Target, a GntR family transcriptional regulator: MSTQISVDLEAATAPYEQIRSQIASLINLGELVAGSKLPTVRALATDLGVAAGTVARAYKELEAEGLISSRRRAGTIVNELSEPVDAHEDLVAAVDHLWELAAAQHVDAATLKALVARRER

Starting design, a 64-residue minibinder: PPEENESELVFTLRRGRYTLYIYRVRLSDGTWRWRAEARDENGREKPRVYARTLNEAIEKILAA

Computed backbone of the complex, before any changes:
């Protein structure tokens, strides 16, 4: 997962979905602190160089998934996860080990990502 | 460090042992910046940084 929120306009994935999935991942991995704020739609859109409607759609979908909530005076707030954050510690460790194996075997990042994607259940 | 007229905490991230606090700030010259701060579990802080974009602020504070 990128440590950043970014949009690749040349990618096949729509910009709103790129934003949605990156924020969702940060929330689900516990990297975005529950109860904390997200930037306003306009501030993030200006920062990313995209239309405000693009960010608004991403936020709307995140809210529909239960990951964020809009509050009148508090802005957009990250919800608490339904599962404990530490439940993912073993998964993170396994991913780190996977990257170590890939490096040792000279498997590039694109090939490793393709391998993971091909074994999706 | 630039003189700030106002600031608001708008993004809080956990990265390893650090919690990153990202502010949107308006400087005394009227321009907007992102200010990043990082504090570890023992309360130790990295030097704060300023940037023009959110991603740059995050990258800078992690590298500090």
């Amino acid at each position: 997962m990128s440590t950043q929120i970014s949009v690749d306009l040349e990618a096949a994935t729509a910009p709103y979905e790129q934003i949605r999935s990156q924020i969702a991942s940060l929330i689900n991995l516990g990297e975005l602190v529950a109860g904390s704020k997200l930037p306003t739609v306009r501030a993030l859109a200006t920062d990313l160089g995209v239309a405000a409607g693009t960010v608004a759609r991403a936020y709307k979908e995140l809210e529909a998934e239960g990951l964020i909530s809009s509050r009148r005076r508090a802005g957009t707030i990250v919800n608490e996860l339904s599962e404990p954050v530490d439940a993912h510690e073993d998964l993170v460790a396994a991913v780190d080990h996977l990257w170590e194996l890939a490096a040792a075997q000279h498997v590039d990042a694109a090939t490793l990502k393709a391998l993971v994607a091909r074994r999706e259940r | 460090p630039p003189e700030e007229n106002e600031s608001e905490l708008v993004f809080t991230l956990r990265r390893g042992r650090y919690t990153l606090y990202i502010y949107r700030v308006r400087l005394s010259d009227g321009t907007w910046r992102w200010r990043a701060e990082a504090r570890d579990e023992n309360g130790r802080e990295k030097p704060r940084v300023y940037a023009r974009t959110l991603n740059e602020a995050i990258e800078k504070i992690l590298a500090a």

The site comprised the target's N-terminal loop around Q4 and I5, a loop running from G30 to P39, and a helix bearing A43 and D47. The binder's first strand lay along the G30 to P39 loop, its third strand placed W34 against target P39 and D47, and its helix met the N-terminal loop. All structures and changes in binding described here were computed predictions rather than experimental observations. Each design was built from and compared with the best one so far, called the reference, which was initially the starting design.

N55E, in the binder's helix, gave a much poorer predicted binder. N55 had rested against target Q4 and hydrogen-bonded to the backbone of target I5, whereas the variant could not be placed reliably. Glutamate lacks asparagine's amide donor and adds a charge, which may suit this stretch of backbone badly.

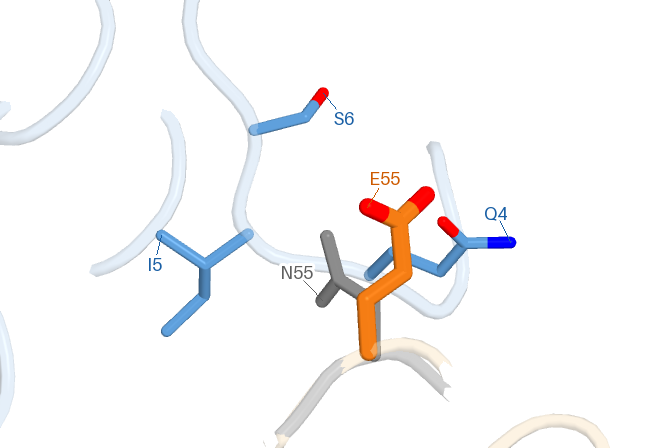
N55E overlaid on the reference pose near target Q4, I5 and S6, with the old side chain gray, the new one orange and target residues blue. Throughout, dashed lines are the polar contacts of just the one model drawn; only those that persist from model to model count as bonds in the text.

The V10I/R52M design was also a much poorer predicted binder. First-strand V10 had contacted target P39, and loop residue R52 had only grazed target D47. No dependable complex emerged, so the effect of added bulk could not be separated from that of lost charge.

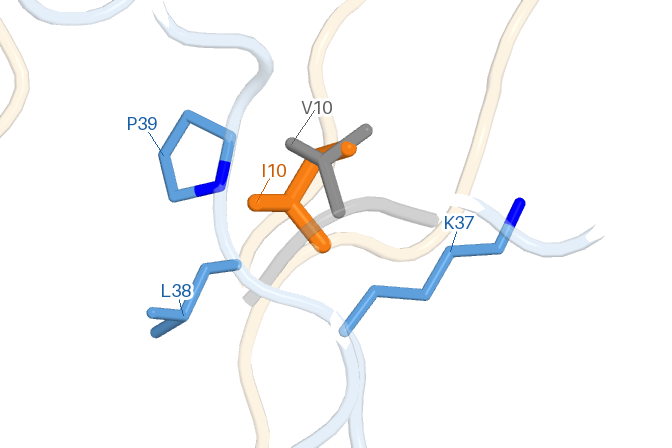
V10I beside target K37, L38 and P39.

R14Q/R24P produced a much poorer predicted binder, with an uncertain binding position. R14 had paired its backbone with target E31 and leaned on target V33, while second-strand R24 had lightly touched target A43. Proline lacks a backbone NH and may have disturbed the binder's sheet, although either replacement could have been responsible.

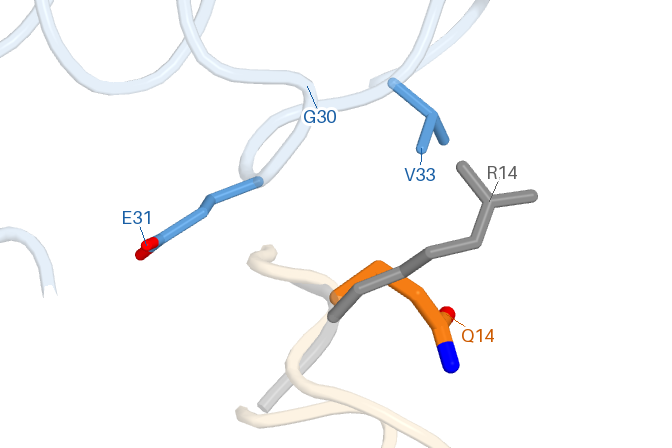
R14Q with target G30, E31 and V33.

With F11I, in the first strand, the design was a poorer predicted binder. The phenyl ring had spanned target I5, L32, L38 and P39, but isoleucine reached only P39, and binder N55 no longer rested against target Q4. The shorter, β-branched side chain probably covered this hydrophobic patch less well.

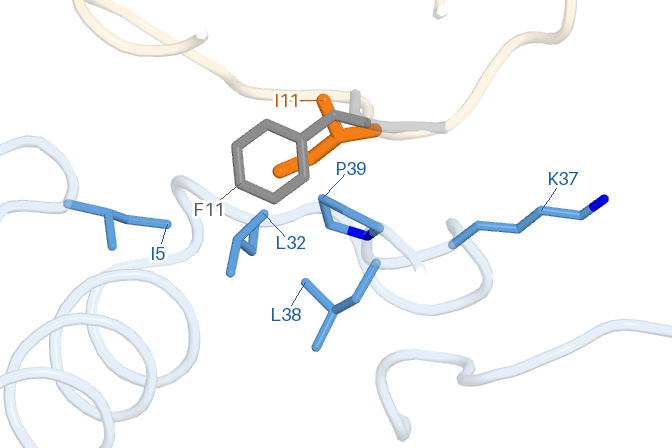
F11I among target I5, L32, L38 and P39.

R39E/E59A made a poorer predicted binder. Alanine removed the hydrogen bond between helix residue E59 and target Q4, while binder position 39, in the third strand, had no lasting target contact with either charge. The lost bond was a plausible cause, but an indirect effect of the charge reversal remained possible.

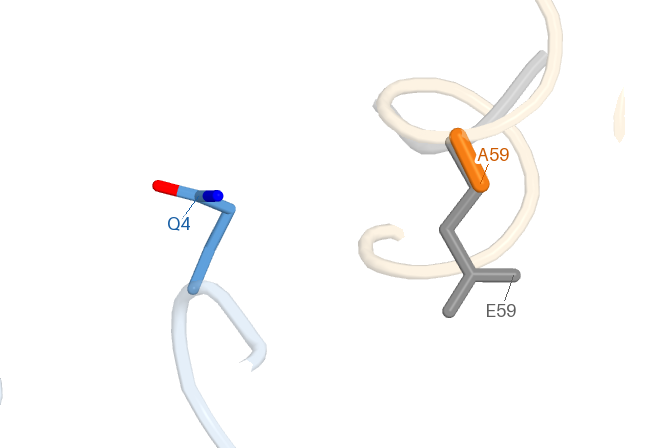
E59A next to target Q4.

A much poorer predicted binder resulted from L13I/R14K. These first-strand positions had held target L32 through L13, and target E31 and V33 through R14, but the variant had no convincing placement. Both replacements preserved chemical class, suggesting that side-chain shape mattered at one or both positions.

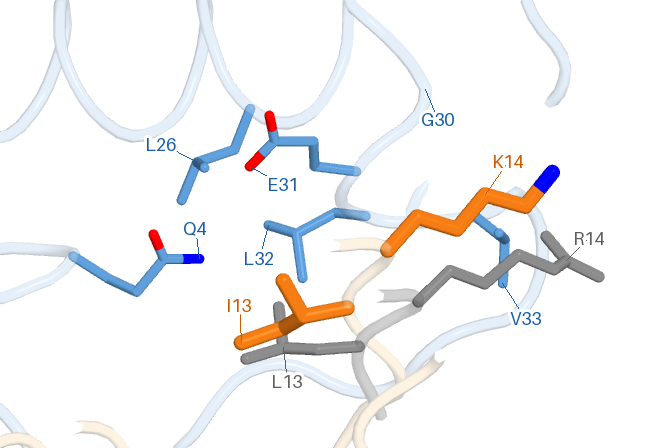
L13I/R14K near target L26, E31, L32 and V33.

N55Y/E59Y yielded a much poorer predicted binder. The original helix residues had hydrogen-bonded to the target's I5 backbone and to its Q4, respectively. Bulky aromatic rings may have fitted poorly at this polar contact, although the modelled complex was too uncertain to show it.

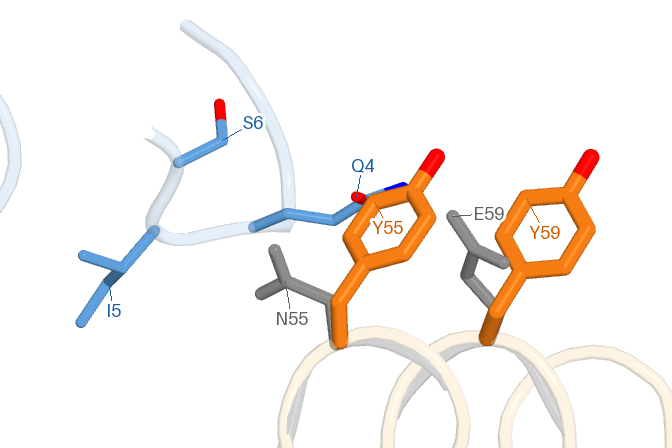
N55Y/E59Y overlaid on the reference pose by target Q4, I5 and S6.

The L13Y/R15M design was a much poorer predicted binder and lacked a reliable orientation. L13 had lain against target L32, and neighboring R15 had brushed target T3 and E31. Tyrosine may have crowded the leucine's space, or the loss of positive charge near target E31 may have been costly.

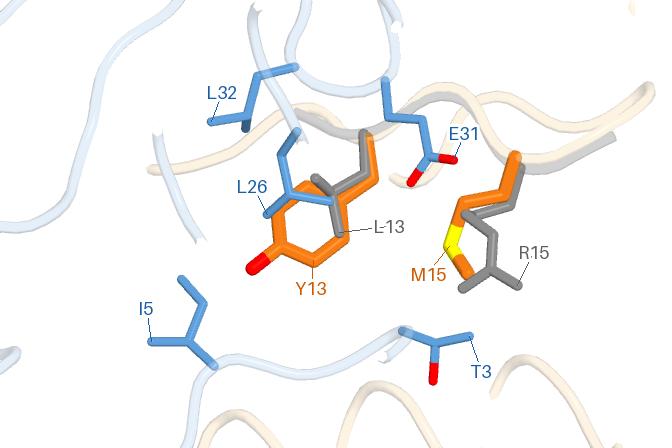
L13Y/R15M overlaid on the reference pose with target T3, L26, E31 and L32.

E8H/E59D likewise gave a much poorer predicted binder. First-strand E8 had formed a salt bridge with target K37, and E59 a hydrogen bond with target Q4. Histidine lacks the negative charge and aspartate has a shorter reach, so either interaction could have suffered, but the new contacts were unresolved.

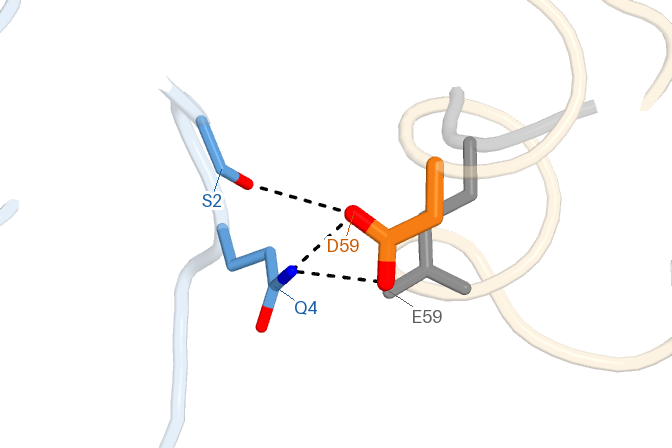
E59D beside target S2 and Q4.

R24K alone made the design a much poorer predicted binder, with no trustworthy placement. R24 had made only marginal contact with target A43, and lysine kept its charge. The contacts did not explain so large an effect.

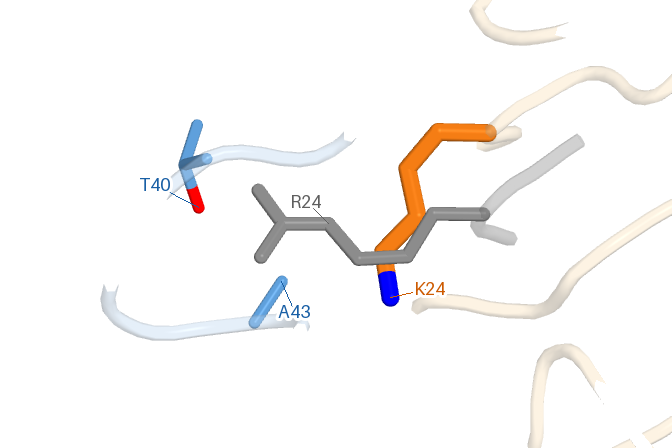
R24K near target T40 and A43.

With L13I/R15F, the design was again a much poorer predicted binder. Neither the contact of L13 with target L32 nor the light contact of R15 with target T3 and E31 could be followed in the uncertain complex. L13I had now appeared in two unfavorable pairs, which cast suspicion on β-branching there without isolating it.

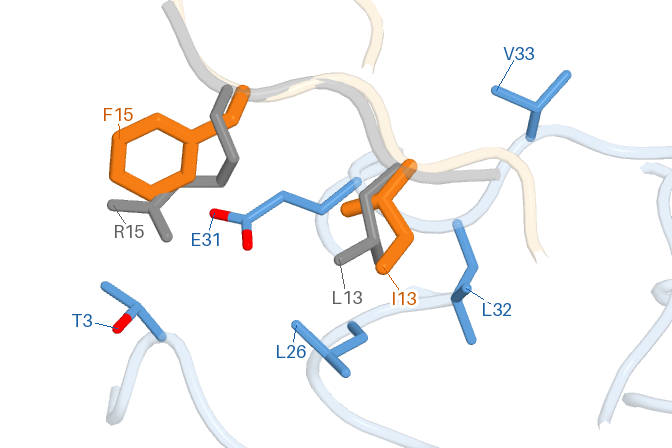
L13I/R15F overlaid on the reference pose near target T3, E31 and L32.

R14K/N55Y produced a much poorer predicted binder that could not be positioned with confidence. It altered both the strand's contact with target V33 and the helix's contact with target Q4 and I5. Each replacement had previously occurred only in another pair, so neither could be singled out.

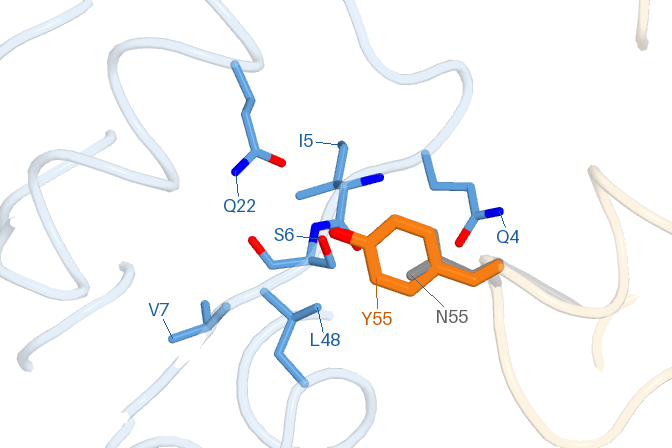
N55Y overlaid on the reference pose among target Q4, I5, S6 and V7.

V10S/I58V gave a better predicted binder and became the reference. In the helix, I58 had only grazed target T3, whereas V58 settled against target Q4. S10 exchanged valine's packing against target P39 for glancing contacts from target K37 to T40. Nearby, binder T12 switched its backbone pairing from target V33 to K37, and binder L9 gained contact with that lysine. The salt bridge from binder E8 was lost, as was the contact of binder F11 with target I5. The smaller side chains may have let the binder reseat, but neither could be credited alone.

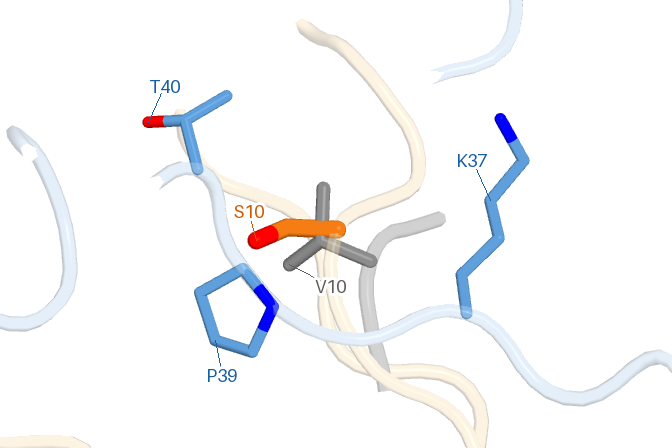
V10S with target K37, P39 and T40.

On this background, L13E made a much poorer predicted binder. L13 had sat against target E31 and L32, and the variant had no dependable placement. A carboxylate was probably ill suited to lying between an acidic residue and a hydrophobic one.

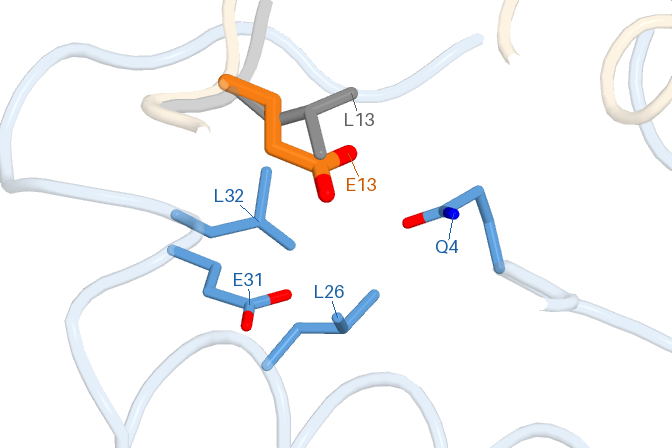
L13E overlaid on the reference pose beside target L26, E31 and L32.

The T12Y/R14Y design was a much poorer predicted binder, with its contacts undetermined. T12 had hydrogen-bonded to target S36 and the backbone of target K37, and R14 had paired with target E31. Tyrosine can still form backbone bonds, but the large rings may have prevented the close approach these require.

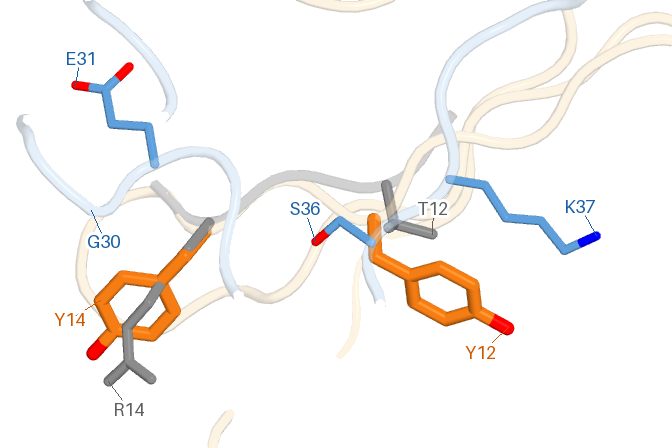
T12Y/R14Y overlaid on the reference pose along target G30, E31, S36 and K37.

L9Q yielded a poorer predicted binder. Leucine had leaned on target K37, whereas glutamine made no persistent contact. Binder T12 returned from target K37 to V33, and binder R14 lost its packing against target E31. The nonpolar leucine may have steadied the strand in this reference's arrangement.

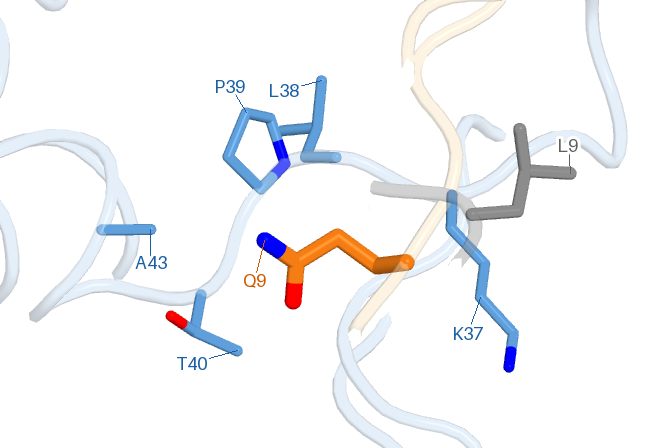
L9Q near target K37, L38 and P39.

R15E led to a much poorer predicted binder with no reliable binding position. In the reference, R15 had formed a hydrogen bond with target Q4 and a salt bridge with target E31. Reversing the charge probably turned that attraction into repulsion.

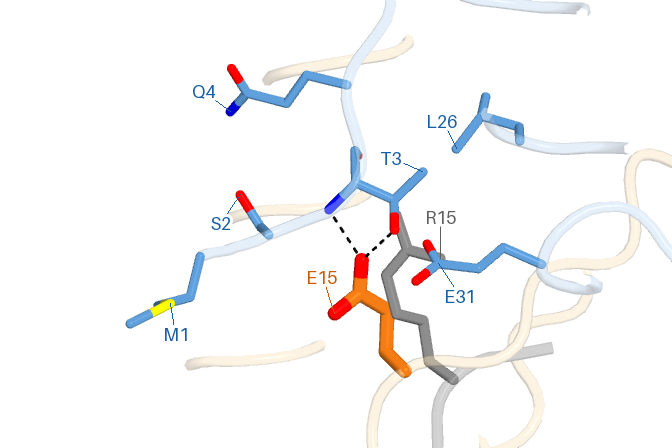
R15E with target T3, Q4 and E31.

With F11M, the design was a much better predicted binder and became the reference. Methionine kept the ring's contacts with target L32 and P39 but gave up target L38. Binder E8 regained its salt bridge with target K37, binder T12 paired with target V33 instead of K37, and binder L9 lost its packing. A flexible, unbranched side chain may have bridged target L32 and P39, as isoleucine had not in the starting background, while letting the strand sit more comfortably than phenylalanine did.

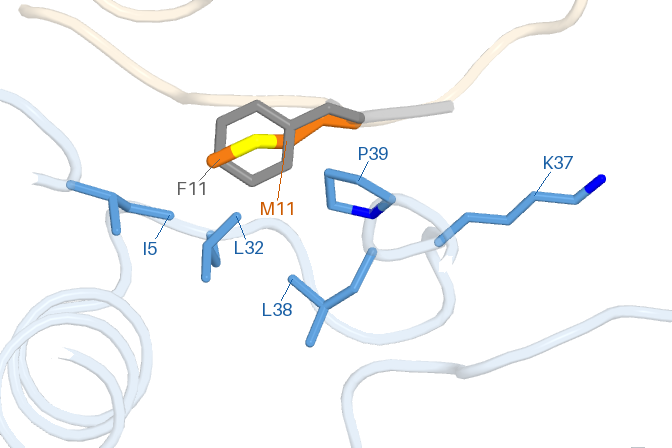
F11M among target I5, L32, L38 and P39.

M11F/N55D gave a much poorer predicted binder. Phenylalanine added target I5 and L38 to the contacts methionine had made, so broader contact did not ensure a better prediction. D55 retained the contact with target T3 and the hydrogen bonds to the target's Q4 and I5 backbone, but no longer rested against Q4. Binder R24 also lost its packing against target A43. Undoing F11M could have explained the decline by itself, leaving the role of N55D unclear.

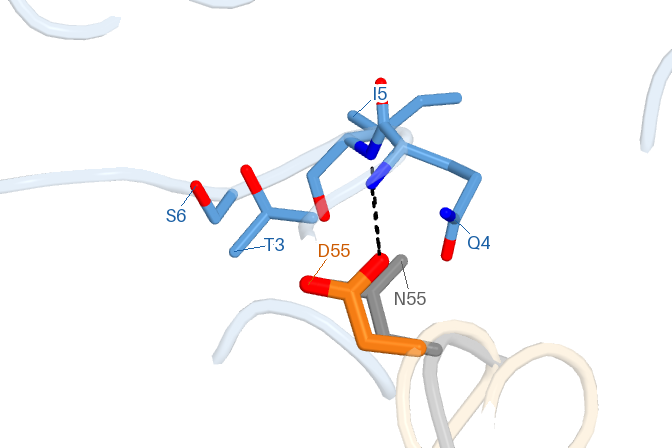
N55D beside target T3, Q4, I5 and S6.

The best design overall carried V10S/F11M/I58V. It was a much better predicted binder than the starting design, and its interface was modelled with confidence.

Final sequence: PPEENESELSMTLRRGRYTLYIYRVRLSDGTWRWRAEARDENGREKPRVYARTLNEAVEKILAA

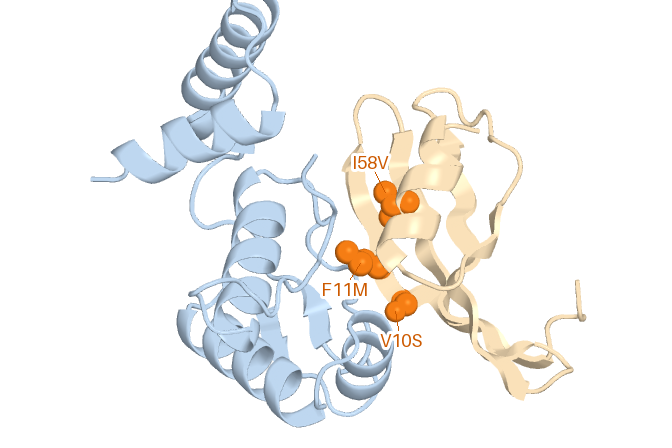
The final complex, with the target pale blue, the binder pale orange and the side chains that differ from the start shown as orange spheres.

The predictions favored a binder whose first strand paired with the target loop, joining the backbones of binder T12 and R14 to target V33 and E31. Along that strand, they favored flexible, hydrophobic M11 against target L32 and P39, the clearest individual gain, with L13 also against target L32. Complementary charges flanked these residues, with binder E8 facing target K37 and binder R15 facing target E31. In the helix, the preferred arrangement had a small amide, N55, bonded to the target's Q4 and I5 backbone, and compact V58 against target Q4, although V58 was introduced only together with S10. Binder R24 lay against target A43, and binder W34 and the L54 backbone, at positions never varied, hydrogen-bonded to target D47.

The predictions disfavored glutamate at binder positions 13, 15 and 55, isoleucine at 11, glutamine at 9 and lysine at 24. Designs that placed tyrosine along the first strand or the helix, or shortened E59, were also poorer predicted binders, although that evidence came only from paired replacements.